# Mutating a minibinder against an Enterococcus sigma-70 region 2 protein

The target is an RNA polymerase sigma-70 region 2 domain-containing protein from Enterococcus.

Target sequence: MQDEEIIERIKKKDYAGLEELLAVYGDSMLRTIHSVLSQPHEVSERQDVANEVFYEVWQKIAAYQPERSRLITWLLLISRTRAIDHKRKLNKRSLEEKPVDEQELAIEESPLTKENFLCFIEDLEALDQRIFLLYYFYQESPETIAEQTDLNVSAIYNRLSRGRKRLKERMTIDGF

Starting minibinder: MRRALRRLLRAAARIMRAARRASGGGPPSERERFYRFLARRSMKRLLMDLVPRGERREFQRAWDEMERFFR

All structures here are computer models, and all effects on binding are predicted from them rather than measured.

## R41P and K44S

The binder mutations R41P and K44S are predicted to diminish binding sharply relative to the parent, the best design so far. In the parent, both helix 2 residues form salt bridges with target E19, and R41 also lies against target L22. The mutant has no reliable pose. Lost charge pairing and a helix-disrupting proline are both plausible causes.

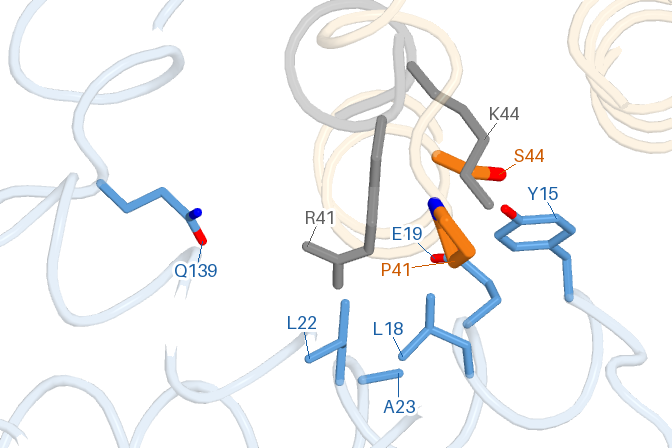
R41P and K44S overlaid on the parent's pose near target E19 and L22, with old side chains gray, new ones orange and target residues blue. Only one of the repeated predictions is pictured each time, with dashes for its possible hydrogen bonds; the text follows the consensus of the predictions, so the two can differ.

## R14W and Y35F

R14W with Y35F leaves predicted binding about the same. In helix 1, R14 has no steady contact and W14 only grazes target C119. In helix 2, F35 keeps the tyrosine's contact with target N51 and adds Y55, suggesting that the hydroxyl is dispensable.

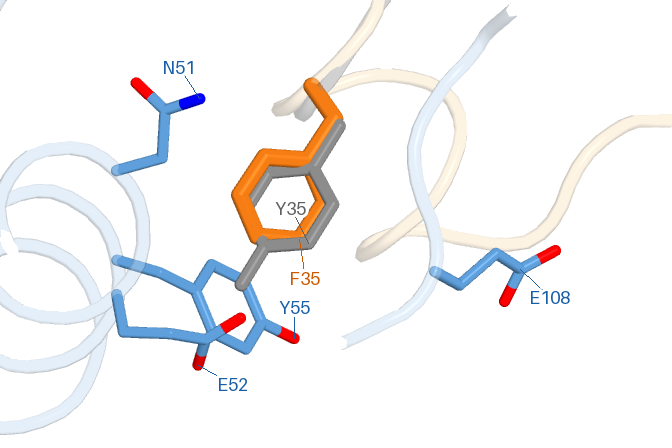
Y35F beside target N51 and Y55.

## F34H

A large drop in predicted binding follows F34H. The parent's F34, in helix 2, nestles among target Y15, L18, F54, Y55 and W58, whereas the mutant cannot be placed with confidence. Histidine is probably too polar for this hydrophobic pocket.

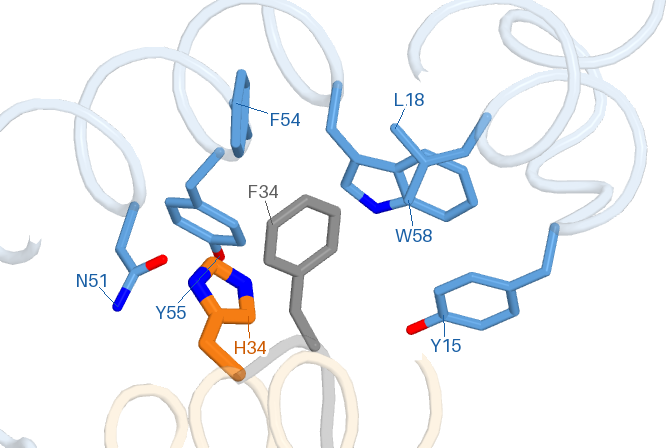
F34H overlaid on the parent's pose among target Y15, L18, F54, Y55 and W58.

## A4L

A4L is predicted to boost binding. Alanine at this helix 1 position makes no steady contact, but leucine reaches target K168 and M171, likely adding hydrophobic packing. Binder R7 also gains contact with target M171, while I15 loses target N116. This mutant becomes the parent.

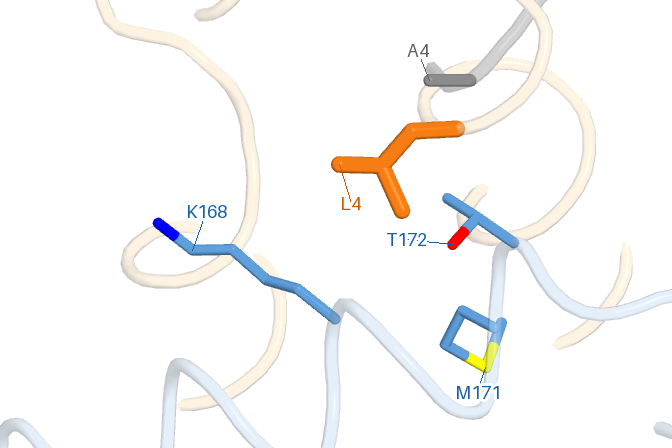
A4L near target K168, M171 and T172.

## I15P

I15P is predicted to diminish binding. Proline touches target N116, which I15 no longer steadily reaches, and binder A11 meets target F120, but L4 loses target K168. Proline lacks a backbone amide hydrogen and may distort helix 1. The A4L parent stays.

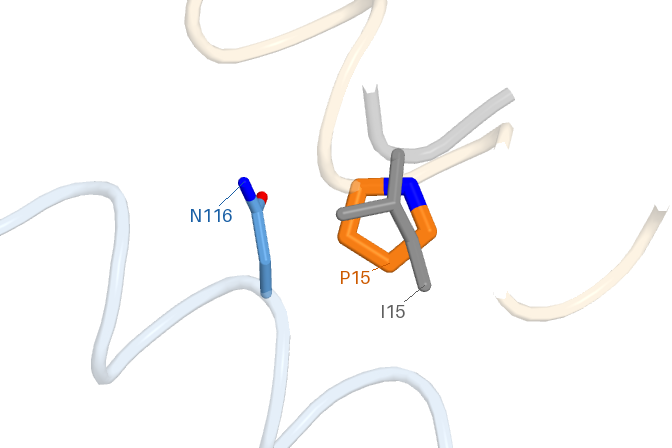
I15P beside target N116.

## R45K and L50I

Together, R45K and L50I diminish predicted binding. In helix 2, R45 rests against target Y136 and hydrogen-bonds to its backbone, while K45 bonds to Q139 instead. I50 keeps the leucine's contacts with target L167 and K168 but loses F120 and R164. Binder L4 and R7 also lose interactions with target M171. Either the shorter lysine or the β-branched isoleucine could be responsible.

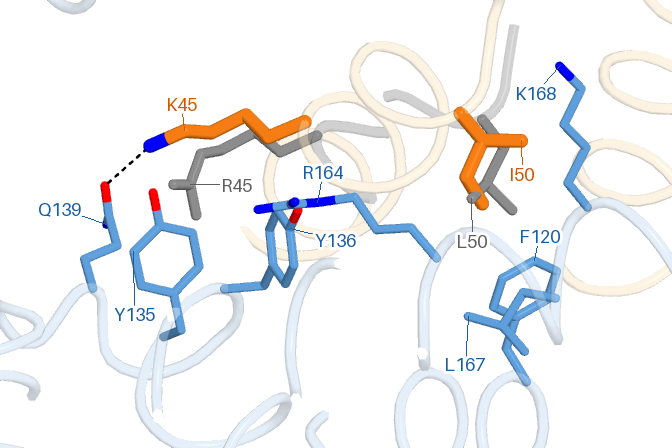
R45K and L50I near target F120, Y136, Q139, R164, L167 and K168.

## R31Q

Predicted binding is essentially unchanged by R31Q. Both side chains lie against target Y55, so this helix 2 contact does not appear to need a positive charge.

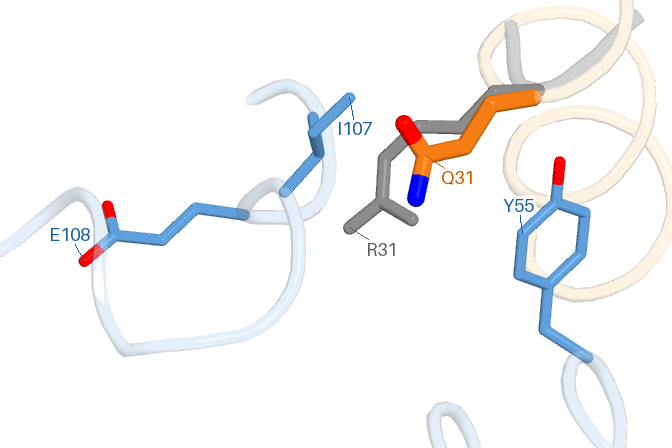
R31Q beside target Y55.

## M16F and S42R

The pair M16F and S42R is predicted to boost binding. Neither methionine nor phenylalanine at helix 1 position 16 steadily touches the target, and helix 2 residue 42 contacts target F137 as either serine or arginine. The contacts therefore do not explain the gain, and neither mutation can be credited alone. Both join A4L in the new parent.

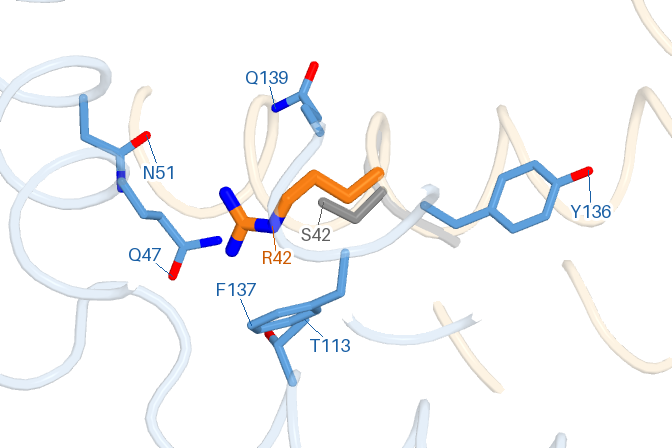
S42R near target Y136, F137 and Q139.

## L46F and L47F

L46F with L47F has little net effect on predicted binding. In helix 2, L46 sits among target F117, F120, F132 and Y136, and F46 extends to I121 and L167. Residue 47 stays against target F120. However, binder R45 loses its hydrogen bond to the target Y136 backbone, and L50 loses target F120 and L167. The larger rings seem to gain contacts at their neighbors' expense.

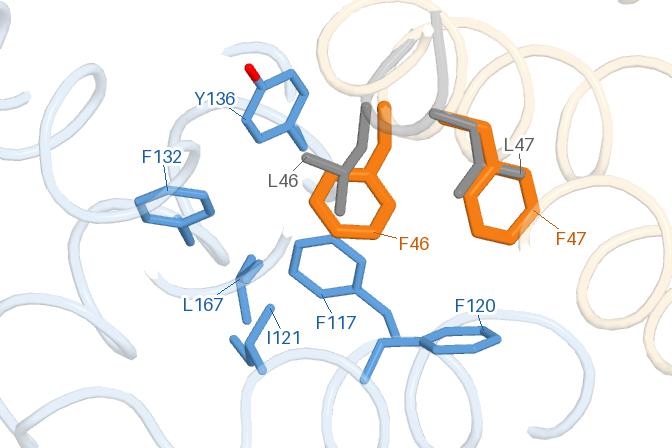
L46F and L47F among target F117, F120, I121, F132, Y136 and L167.

## I15P with M16F and S42R present

In the current parent, I15P again is predicted to diminish binding. Proline gains target N116 and binder A11 gains target F120, while L4 loses target K168 and E30 loses a salt bridge with target K13. The repeat is consistent with a disturbed helix 1.

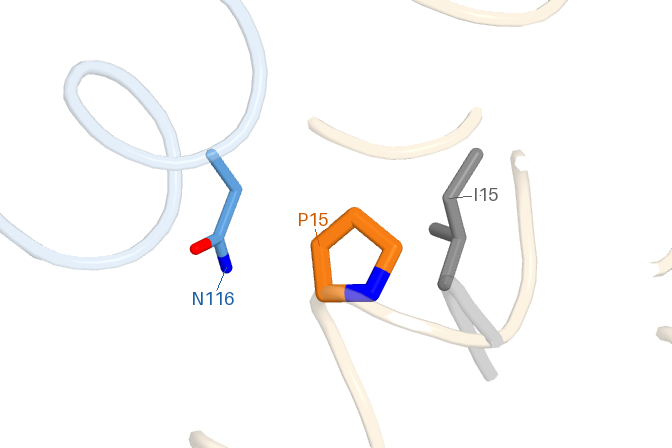
I15P next to target N116.

## S29T and F34V

With S29T and F34V, predicted binding holds about level. Loop residue 29 has no steady contact in either form. V34 retains target Y15, Y55 and W58, but loses L18, F54 and a backbone hydrogen bond to Y15. Gains elsewhere, such as binder F37 against target E19, may compensate. The contrast with F34H suggests that hydrophobicity matters more here than a ring.

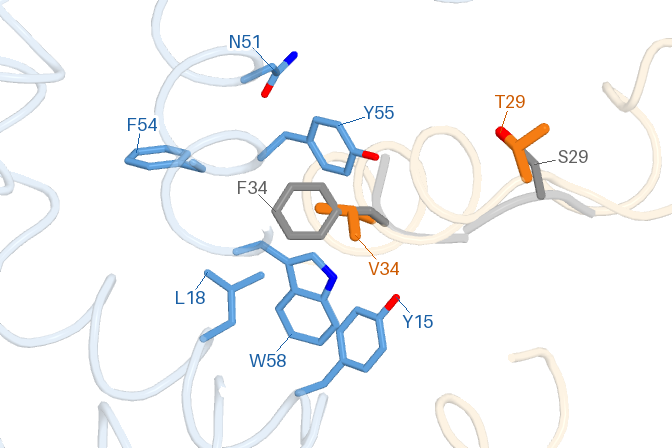
S29T and F34V, with target Y15, L18, F54, Y55 and W58.

## R36A

R36A makes no appreciable difference to predicted binding. Neither side chain at this helix 2 position steadily contacts the target, so the truncation probably removes little of use.

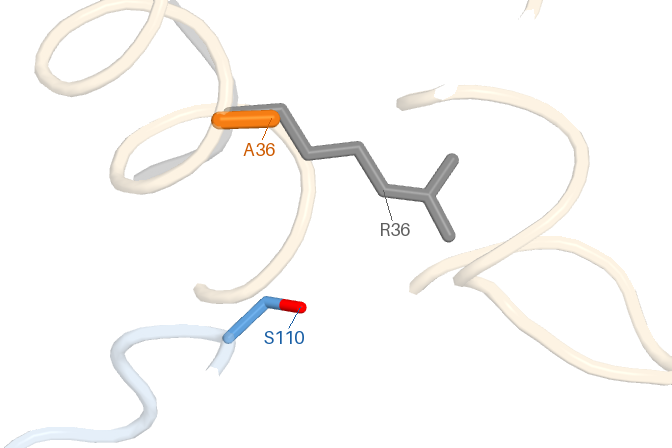
R36A near target S110.

## Y35R and L46F

Combining Y35R and L46F neither boosts nor diminishes predicted binding appreciably. R35 gives up the tyrosine's packing with target N51 and Y55 and only brushes E109. F46 again adds target I121 and L167, while binder R45 loses its bond to the target Y136 backbone and L50 loses target F120. A new salt bridge between binder R3 and target D174 may offset some losses.

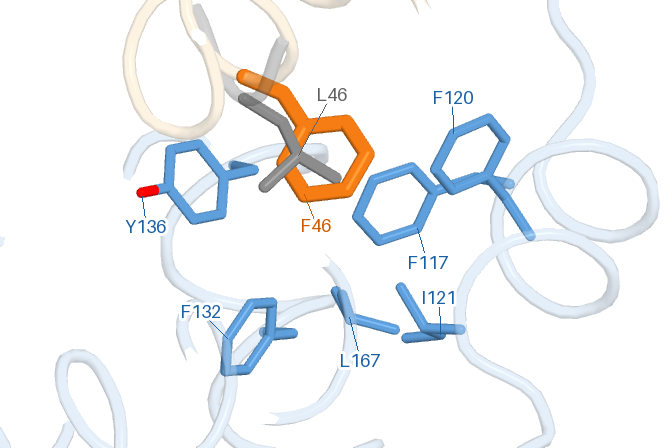
L46F among target F117, F120, I121, F132, Y136 and L167.

## R71Q

R71Q is predicted to bind about as well as the parent. The binder's C-terminal loop residue touches target Y15 in both forms, so its side-chain charge appears unimportant.

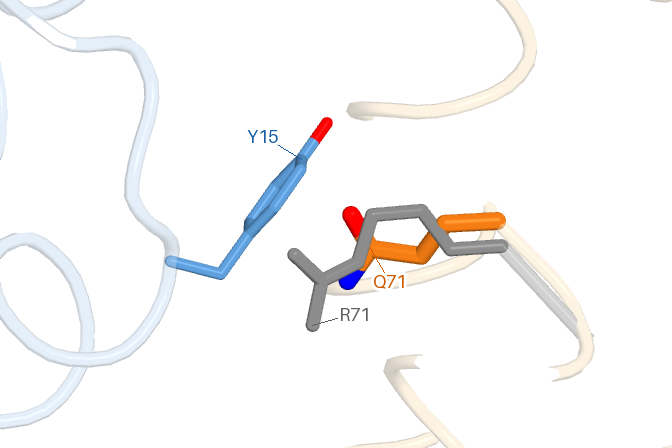
R71Q beside target Y15.

## Y35R and L47F

Little changes in predicted binding with Y35R and L47F. R35 loses target N51 and Y55 and finds no steady partner, while F47 keeps the leucine's contact with target F120. The packing of binder Y35 again seems expendable.

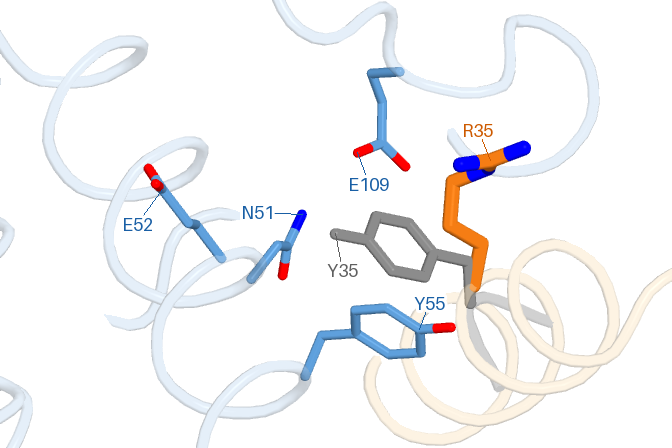
Y35R near target N51, Y55 and E109.

## K44R and D49S

The K44R and D49S mutant is comparable to the parent in predicted binding. K44 now only grazes target E19, whereas R44 forms a salt bridge with it. Further along helix 2, S49 preserves the aspartate's hydrogen bond and packing with target Y136 but loses R164. The effects may cancel, or both may be small.

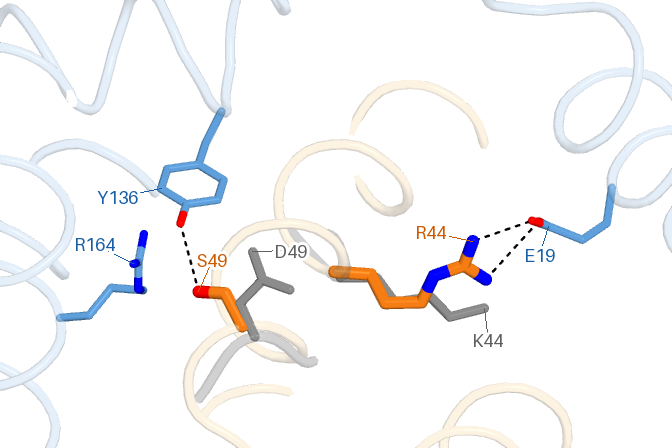
K44R and D49S with target E19, Y136 and R164.

## L46W and R71W

L46W with R71W is predicted to diminish binding. W46 adds target I121 and L167, but binder M43 loses target F120, L50 loses target L167, and R45 trades its bond to the target Y136 backbone for one to Q139. W71 loses the arginine's contact with target Y15. Tryptophan may overfill a pocket that accepts phenylalanine, although R71W could also contribute. The parent is retained.

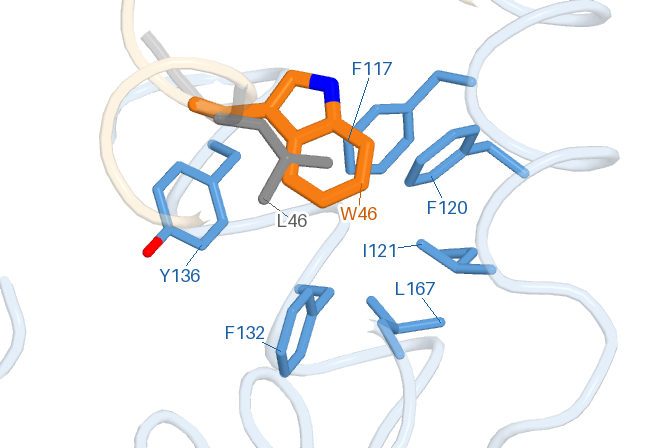
L46W among target F117, F120, I121, F132, Y136 and L167.

## Final design

The best design carries A4L, M16F and S42R. It has a confidently modelled interface and is predicted to bind far better than the starting minibinder.

Final sequence: MRRLLRRLLRAAARIFRAARRASGGGPPSERERFYRFLARRRMKRLLMDLVPRGERREFQRAWDEMERFFR

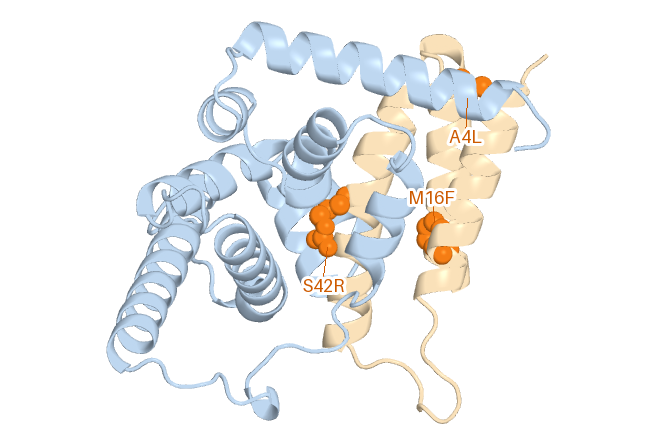
The final complex, with the target pale blue, the binder pale orange and side chains that differ from the start as orange spheres.

## What the predictions favor

Binder helix 2 carries most of the interface. The predictions favor a hydrophobic residue at position 34 for the pocket around target Y15, Y55 and W58, flanked by binder F37 and L38. Position 46 accepts leucine or phenylalanine against target F117, F120, F132 and Y136, with binder M43, L47 and L50 covering target F120. In helix 1, leucine is favored over alanine at position 4, facing target K168 and M171.

Among polar contacts, the models support keeping a positive charge near target E19, supplied by binder R41, and hydrogen bonds from positions 45 and 49 to target Y136. M16F and S42R are favored as a pair, for reasons that remain unclear. Binder positions 31, 35, 36 and 71 tolerate some variation.

The predictions disfavor histidine at position 34 and proline at position 15. They also disfavor R41P with K44S, R45K with L50I, and L46W with R71W, although the blame within each pair is unresolved. Extra contacts from a larger side chain bring no predicted gain when its neighbors lose theirs.